# Side-chain swaps in a nanobody designed against an ATP synthase delta/epsilon domain

The target was an ATP synthase F1 complex delta/epsilon subunit N-terminal domain-containing protein from Bacteroidota, and the sequence used may be one domain of it. The site lay mainly on beta strands, with adjoining loops at its edges.

Target sequence: MKVNIISPEKLVYEGEVTLLQLPGIDGLFQILNNHAAIISVLAKGKIRLVTKDEELFIPINSGVIECSNNIIQILIQ

Starting nanobody (VHH): QVQLVESGGGSVQAGGSLRLSCAASGYTDSILAYAWFRQAPGKGDERVAVILTSVGFTNYADSVKGRFTISQDNAKNTVYLQMNSLKPEDTALYYCASASPEGSSPGGLNWGQGTQVTVSS

In silico complex, binder last:
């Protein structure tokens, strides 16, 4: 999966991940492989990114994920 | 209470244009995204367009690329769908969604009731 995480000021992350775990407003959820379009609001917490080499955590206060065509766009604040 | 109200639907001949509006009201927090969906008779829902409000990122279904444009007026909490070169297969109920911390549906979404678009040949 290709993931772009952006803030209004800058690019925060760009890369390929095998698993993406997100702090949704309804609870923690995961994206492993994307076949459907989704839009979801993110709450305060940490985004967990698993790549082939490592595991990364990005703390956020809020955000939104837009996901289609196996490309993931995340706006954070 | 948060609310989304669509307008601008109607009947038009193929090749024509329509502009849909979706007005958001009652929000006290920021709206992070808007989307337009459509439901044609006998088909499932299709996400037509999306806009991420603070960065202006847009995305479209392949079926409407080059013909439809999503836009916003954040001062009015309003999102638009400009629909050009309309085809009979664009006939559907068009409805908008918002993504915000105040959303009452799963994922922080709110849904409008929809506006009918009918395109005749």
């Amino acid at each position: 999966m290709k993931v772009n995480i952006i803030s209004p000021e800058k690019l925060v992350y760009e890369g390929e991940v095998t698993l993406l775990q997100l702090p949704g407003i309804d609870g923690l959820f995961q994206i492993l492989n994307n076949h459907a379009a989704i839009i979801s609001v993110l709450a305060k917490g940490k985004i967990r990114l698993v790549t082939k080499d490592e595991e990364l955590f990005i703390p956020i206060n809020s955000g939104v994920i837009e996901c289609s065509n196996n490309i993931i766009q995340i706006l954070i604040q | 209470q948060v609310q989304l109200v669509e307008s601008g639907g109607g009947s038009v001949q193929a090749g024509g244009s329509l502009r849909l509006s979706c007005a958001a009201s009652g929000y006290t927090d920021s709206i992070l995204a808007y989307a337009w969906f459509r439901q044609a008779p006998g088909k499932g829902d299709e996400r037509v367009a999306v806009i991420l409000t603070s960065v202006g990122f847009t995305n479209y279904a392949d079926s409407v690329k080059g013909r439809f444009t999503i836009s916003q007026d954040n001062a009015k909490n309003t999102v638009y769908l400009q629909m050009n070169s309309l085809k009979p297969e664009d006939t559907a109920l068009y409805y908008c969604a918002s993504a915000s911390p105040e959303g009452s549906s799963p994922g922080g979404l709110n849904w409008g009731q929809g506006t009918q678009v009918t395109v005749s040949s």

All structures were modelled, and every statement about binding rests on a computed assessment of the interface, not on a measurement. Residues are numbered sequentially along each chain, without an antibody numbering scheme.

The site offered nonpolar side chains, including Ile6, Ile39, Val41, Val64 and Leu75, alongside the acidic Asp26 and Glu66. In the starting nanobody, Leu32 of the first binding loop (CDR1) lay against the target's Val41, Gly63 and Val64. The binder's CDR2 met the target's Ile6, Glu66, Ser68 and Leu75, while its CDR3 reached Asp26, Ile39 and Val41. Arg47 of the binder's framework formed a salt bridge with the target's Glu66. Each round made swaps in the best design so far and was compared with it.

Round 1. With L32D + S100M, computed binding went down sharply, and the complex could no longer be modelled reliably. The binder's Leu32 had covered the target's Val41, Gly63 and Val64, whereas Ser100 in CDR3 had only grazed Ile25 and Val41. Burying a charged aspartate against that nonpolar patch would probably be costly, but the methionine may have contributed too. Neither swap was kept.

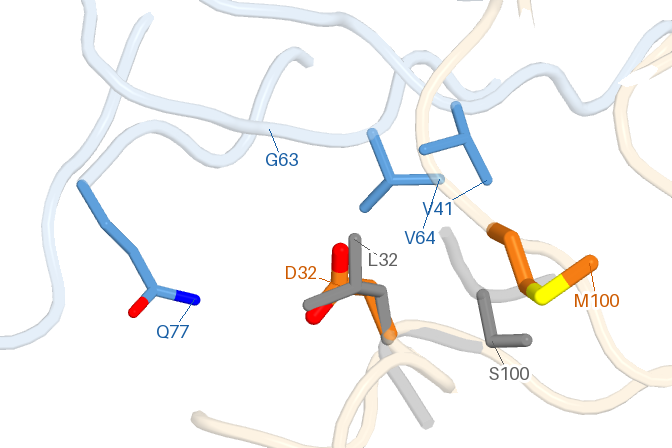
L32D + S100M laid onto the earlier pose near target Val41, Gly63, Val64 and Gln77, with old side chains gray, new ones orange and target residues blue. Only one of the repeated predictions is pictured each time, with dashes for its possible hydrogen bonds; the discussion ignores those that don't recur across predictions.

Round 2. G108Q + L109I, both in CDR3, sent computed binding down. Gln108 found no lasting partner, while Ile109 touched the target's Ile38 as well as Ile39. The nanobody shifted, gaining contacts through Phe37, Arg47 and Val50. However, its Gly107 lost backbone hydrogen bonds to the target's Asp26 and Val41, and its Leu32 left the target's Val64. Those losses may have outweighed the gains, and the pair was discarded.

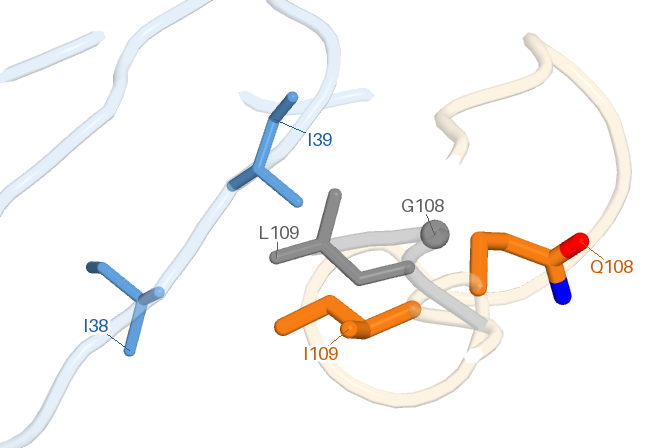
G108Q + L109I beside target Ile38 and Ile39, with the old binder laid onto the new pose.

Round 3. L109I alone took computed binding down. Like the leucine, the binder's Ile109 rested against the target's Ile39, but framework Arg47 lost its packing against the target's Glu66. Isoleucine branches closer to the backbone and may have sat differently, although the contacts gave no clear explanation. The starting sequence remained the best design so far.

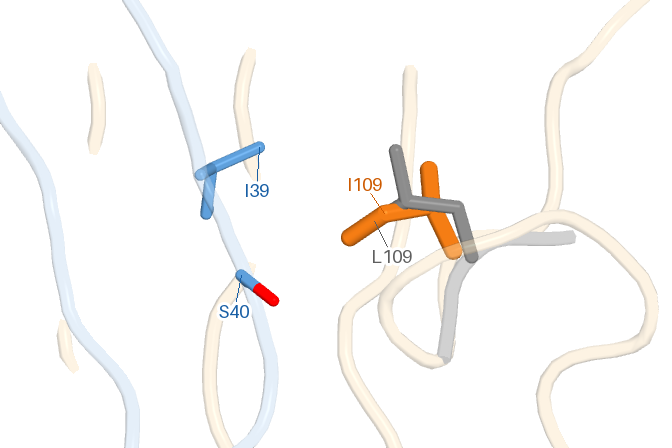
L109I beside target Ile39 and Ser40.

Round 4. Computed binding went up with F57Y + G107R. In CDR2, Phe57 had only brushed the target's Gln73; Tyr57 lay against it and hydrogen-bonded to Glu66, a natural partner for a hydroxyl. In CDR3, Arg107 gave up the glycine's hydrogen bond to the target's Asp26, kept the backbone pairing with Val41, and laid its long side chain along Ile38 and Ser40. The binder's Ser105 now bonded to Asp26, and its Arg47 gained contact with the target's Ile39. Either swap could have been responsible, and both were carried forward.

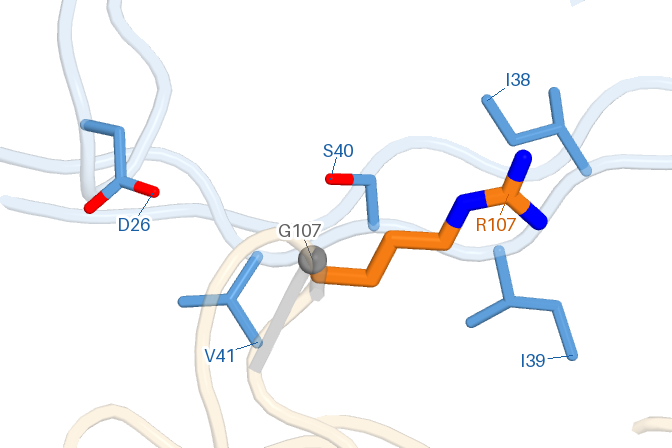
G107R with target Asp26, Ile38, Ile39, Ser40 and Val41.

Round 5. N59G + G108P drove computed binding far down and left no trustworthy model of the complex. The binder's Asn59, in CDR2, had hydrogen-bonded to the target's Glu66 and Ser68, which a glycine cannot do through a side chain. Proline would also have restricted the backbone next to the binder's Arg107, which paired with the target's Val41. This round could not separate the two effects, and the pair was dropped.

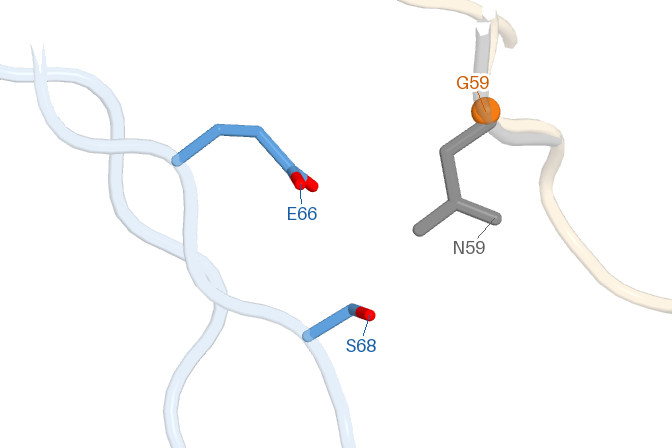
N59G laid onto the earlier pose, near target Glu66 and Ser68.

Round 6. After L52F, computed binding went up. The binder's Leu52, in CDR2, had reached only the target's Leu75, but the phenyl ring spread across Val64, Glu66, Gln73 and Leu75. A broad, nonpolar ring appeared to cover this strand surface more fully, enough to offset the binder's Arg47 losing its packing against the target's Ile39 and Glu66. This variant became the best design so far.

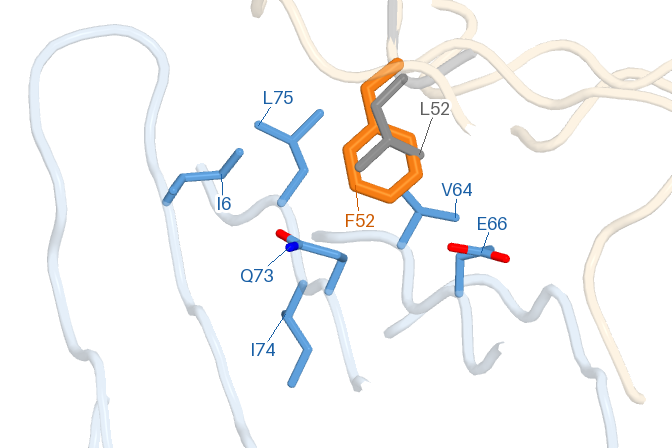
L52F among target Ile6, Val64, Glu66, Gln73, Ile74 and Leu75.

Round 7. G56S + N59G moved computed binding up, and both CDR2 swaps were retained. Neither new residue made a persistent contact with the target, and the binder's Asn59 hydrogen bond to the target's Glu66 disappeared, so the contacts did not explain the gain. Since glycine at position 59 was tolerated here, proline became the likelier cause of the round 5 result, though the surrounding design had also changed.

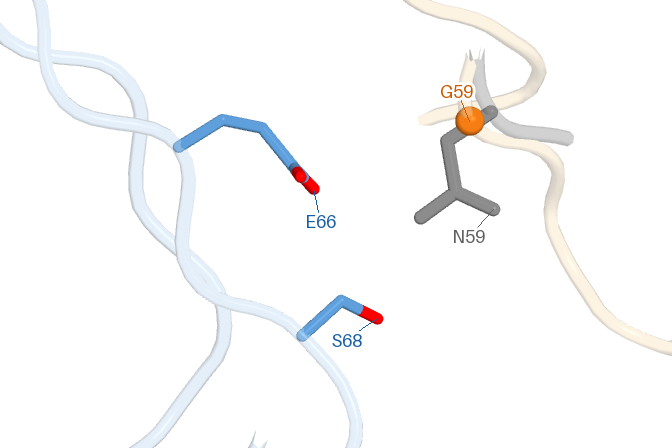
N59G near target Glu66 and Ser68.

Round 8. Computed binding went down steeply with A99L + L109F. Both CDR3 positions had previously made only glancing contact. The binder's Leu99 now pressed against the target's Ile39, Ser40, Val41 and Val64, and its Phe109 against Ile39 and Ser40. The added contact brought no predicted benefit, perhaps because these larger side chains crowded the strand. Both were set aside.

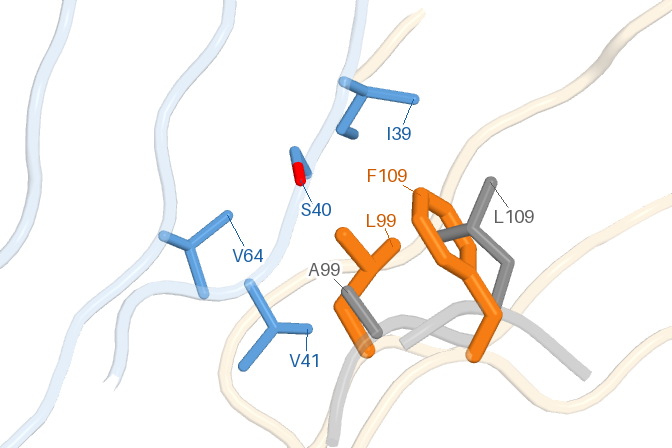
A99L + L109F against target Ile39, Ser40, Val41 and Val64.

Round 9. F52W brought computed binding down by a large margin. The binder's Phe52 by now touched the target's Ile6 as well as Val64, Glu66, Gln73 and Leu75. Tryptophan kept most of these neighbours but exchanged Glu66 for Ile74. The larger indole may have fitted the surface less closely, though so small a change in contacts hardly accounted for the drop. Phe52 stayed.

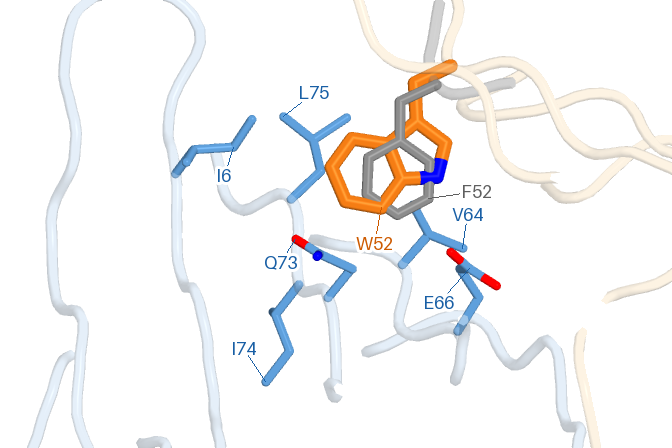
F52W among target Ile6, Val64, Glu66, Gln73, Ile74 and Leu75.

Round 10. With F52Y, computed binding went far down. The binder's Tyr52 lost the target's Ile6 but formed hydrogen bonds to the backbone of Glu66 and Gln73. Elsewhere, the binder's Tyr60 bonded through its backbone to the target's Asn69, and its Leu109 settled against Ile39. Accommodating the hydroxyl may have displaced the ring or cost more in lost hydration than the new bonds repaid. Phenylalanine was again retained.

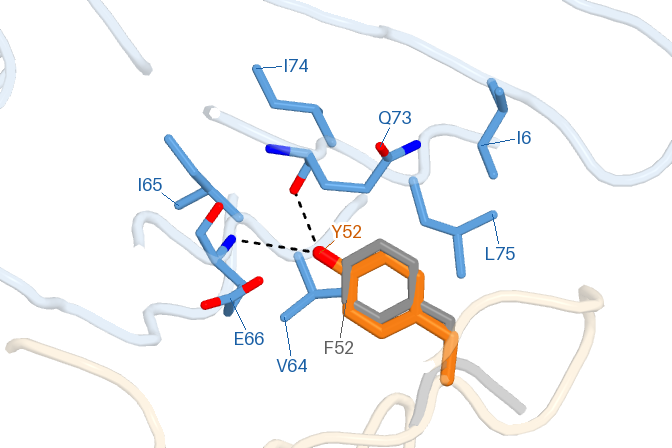
F52Y with target Ile6, Val64, Ile65, Glu66, Gln73, Ile74 and Leu75.

Round 11. A35W, at the end of CDR1, pushed computed binding down heavily. The binder's Ala35 had just reached the target's Ile39, while tryptophan extended over Ile39, Val64 and Glu66. Although the binder's Leu109 gained contact with Ile39, its Val50 lost it, and the hydrogen bonds from Tyr57 to the target's Glu66 and from Ser105 to Asp26 broke. The bulky ring seemed to wedge existing partners apart, and it was not kept.

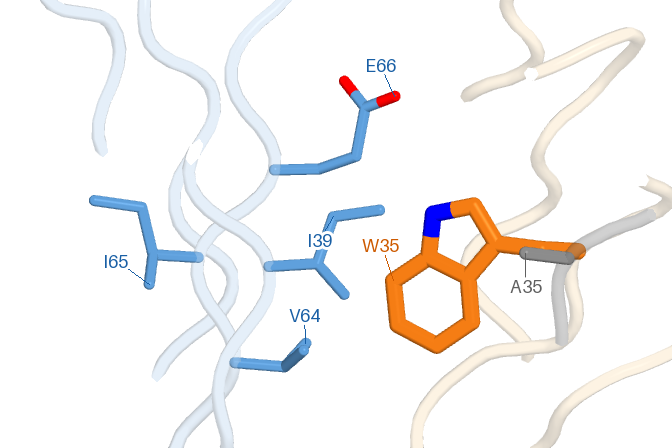
A35W against target Ile39, Val64, Ile65 and Glu66.

Round 12. Computed binding went down markedly after G103S + G108L. Both CDR3 glycines had skimmed the target's Ile25, and neither replacement held a contact. The binder's Ser105 lost its bond to the target's Asp26, and its Arg107 lost both the contact with Ser40 and the backbone pairing with Val41. One or both glycines may have allowed the loop shape that these interactions needed, and both stayed in place.

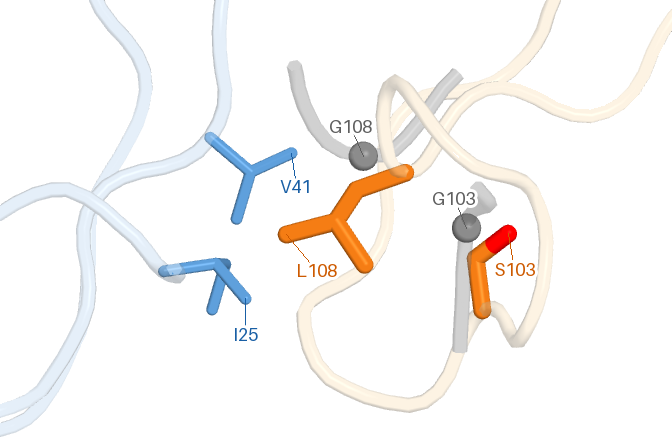
G103S + G108L near target Ile25 and Val41.

Round 13. L32Q + G108D sent computed binding far down. The binder's Gln32 kept the target's Gly63 and Val64 and added a hydrogen bond to Ser62, which the binder's Pro101 also touched. Asp108 lay against the target's nonpolar Ile25 and Val41, a poor setting for a charge. The binder's Ser105 and Arg107 lost the same interactions as in round 12, which pointed to the removal of Gly108 without proving it. The pair was rejected.

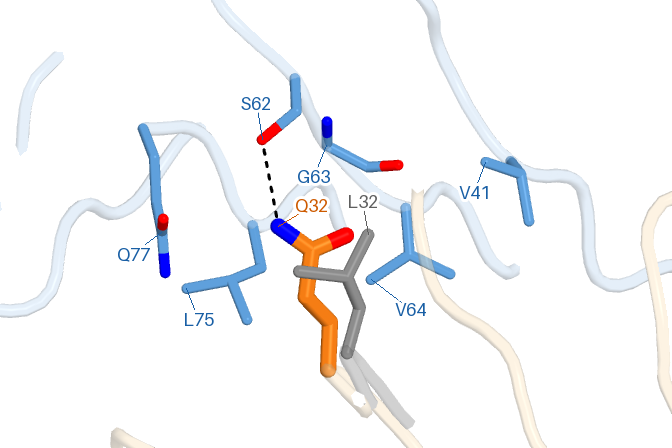
L32Q near target Val41, Ser62, Gly63, Val64, Leu75 and Gln77.

Round 14. On its own, L32R took computed binding down. The binder's Arg32 still touched the target's Val64 and reached Gln77 with a hydrogen bond, but it left Gly63. The compact, nonpolar leucine probably suited this patch better than a long, charged chain, and it was retained.

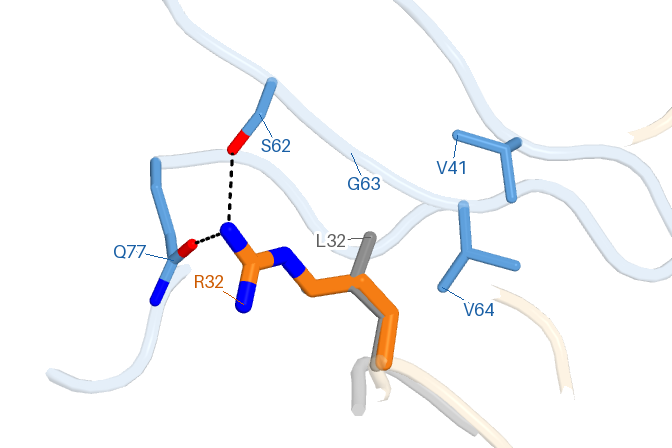
L32R near target Val41, Ser62, Gly63, Val64 and Gln77.

Round 15. With V55M + L109Y, computed binding went down severely, and no dependable placement of the nanobody emerged. The binder's Val55, in CDR2, had nestled against the target's Ile6 and Leu75, while its Leu109 lightly touched Ile39. Either larger replacement might have crowded its surroundings, but there were no reliable new contacts to judge by. Neither was adopted.

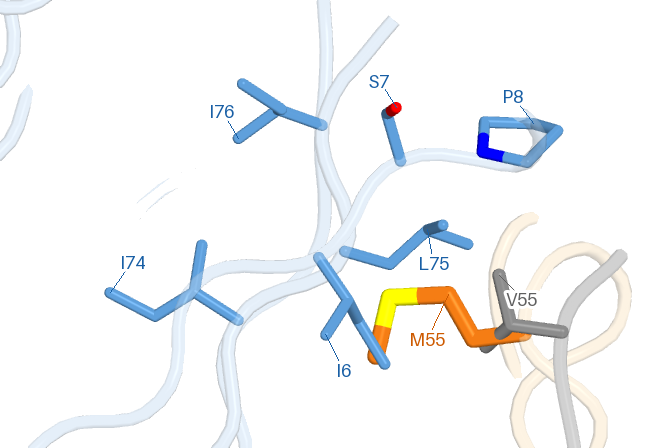
V55M laid onto the earlier pose near target Ile6, Ser7, Pro8, Ile74, Leu75 and Ile76.

Round 16. S105R left computed binding about level. In CDR3, the serine's hydrogen bond to the target's Asp26 gave way to packing and a salt bridge, and the binder's Leu109 closed in on the target's Ile39. A charge pair at the rim of an interface competes with water, which may explain why it offered no clear advantage. Ser105 was kept.

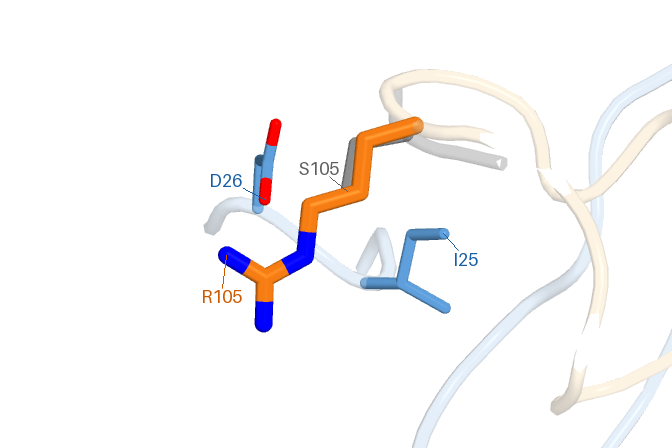
S105R beside target Ile25 and Asp26.

Round 17. Computed binding went down sharply with L32F + S105F, and the model of the complex became unreliable. The binder's Leu32 had lain against the target's Gly63 and Val64, where a rigid ring may not have fitted. Phe105 could offer the target's Asp26 neither serine's hydrogen bond nor arginine's charge. The effects could not be separated, and both swaps were discarded.

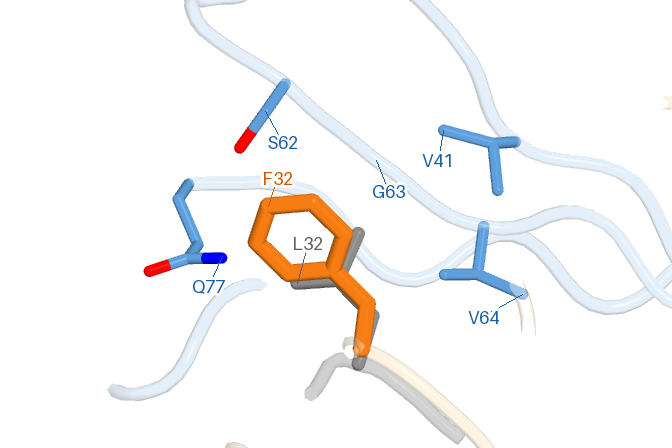
L32F near target Val41, Ser62, Gly63, Val64 and Gln77.

Round 18. F52L moved computed binding down. The restored leucine touched only the target's Leu75, giving up Ile6, Val64, Glu66 and Gln73. A new hydrogen bond from the binder's Lys65 to the target's Asn69 evidently did not compensate. This reversal supported the round 6 result, and Phe52 remained.

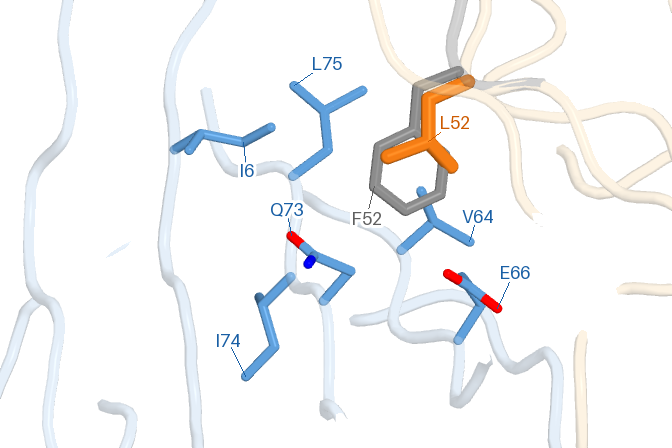
F52L among target Ile6, Val64, Glu66, Gln73, Ile74 and Leu75.

The best design overall came from round 7 and carried L52F + G56S + F57Y + N59G + G107R. Its computed binding was far above that of the starting nanobody, and its interface was predicted with confidence.

Final sequence: QVQLVESGGGSVQAGGSLRLSCAASGYTDSILAYAWFRQAPGKGDERVAVIFTSVSYTGYADSVKGRFTISQDNAKNTVYLQMNSLKPEDTALYYCASASPEGSSPRGLNWGQGTQVTVSS

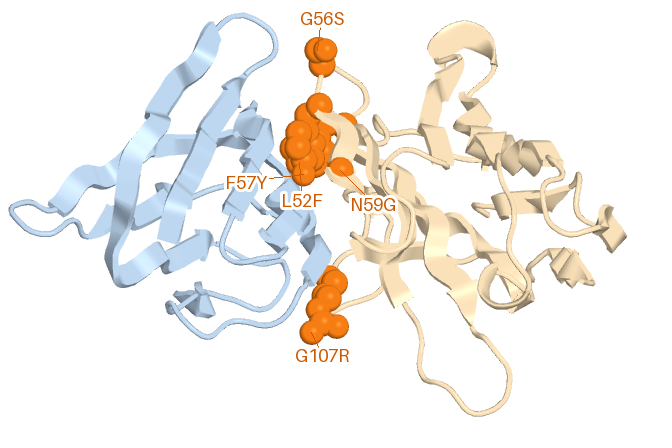
The whole final complex, with the target pale blue, the binder pale orange and side chains that differ from the start shown as orange spheres.

For this target, the predictions favored close nonpolar coverage of the strands, bordered by polar contacts. The clearest preference was for phenylalanine at binder position 52, spanning the target's Ile6, Val64, Glu66, Gln73 and Leu75; leucine covered less, and tyrosine and tryptophan fared far worse. Aliphatic binder residues completed the surface: Leu32 and Ala33 at the target's Val64, Val55 at Ile6 and Leu75, and Val50, with framework Phe37, at Ile39. The target's Glu66 was met by a positive charge from the binder's Arg47 and a hydrogen bond from its Tyr57. In CDR3, Arg107 lay along the target's Ser40 and paired with the Val41 backbone, while either serine or arginine at position 105 served Asp26.

The predictions disfavored tryptophan at binder position 35, arginine at 32 and isoleucine at 109. Larger residues at 55, 99 and 109, and every replacement of Gly108, also accompanied lower computed binding, although these were tested only in pairs. Added contacts were a poor guide on their own, especially when they came at the expense of the CDR3 backbone pairing or the hydrogen bonds to the target's Asp26 and Glu66 together.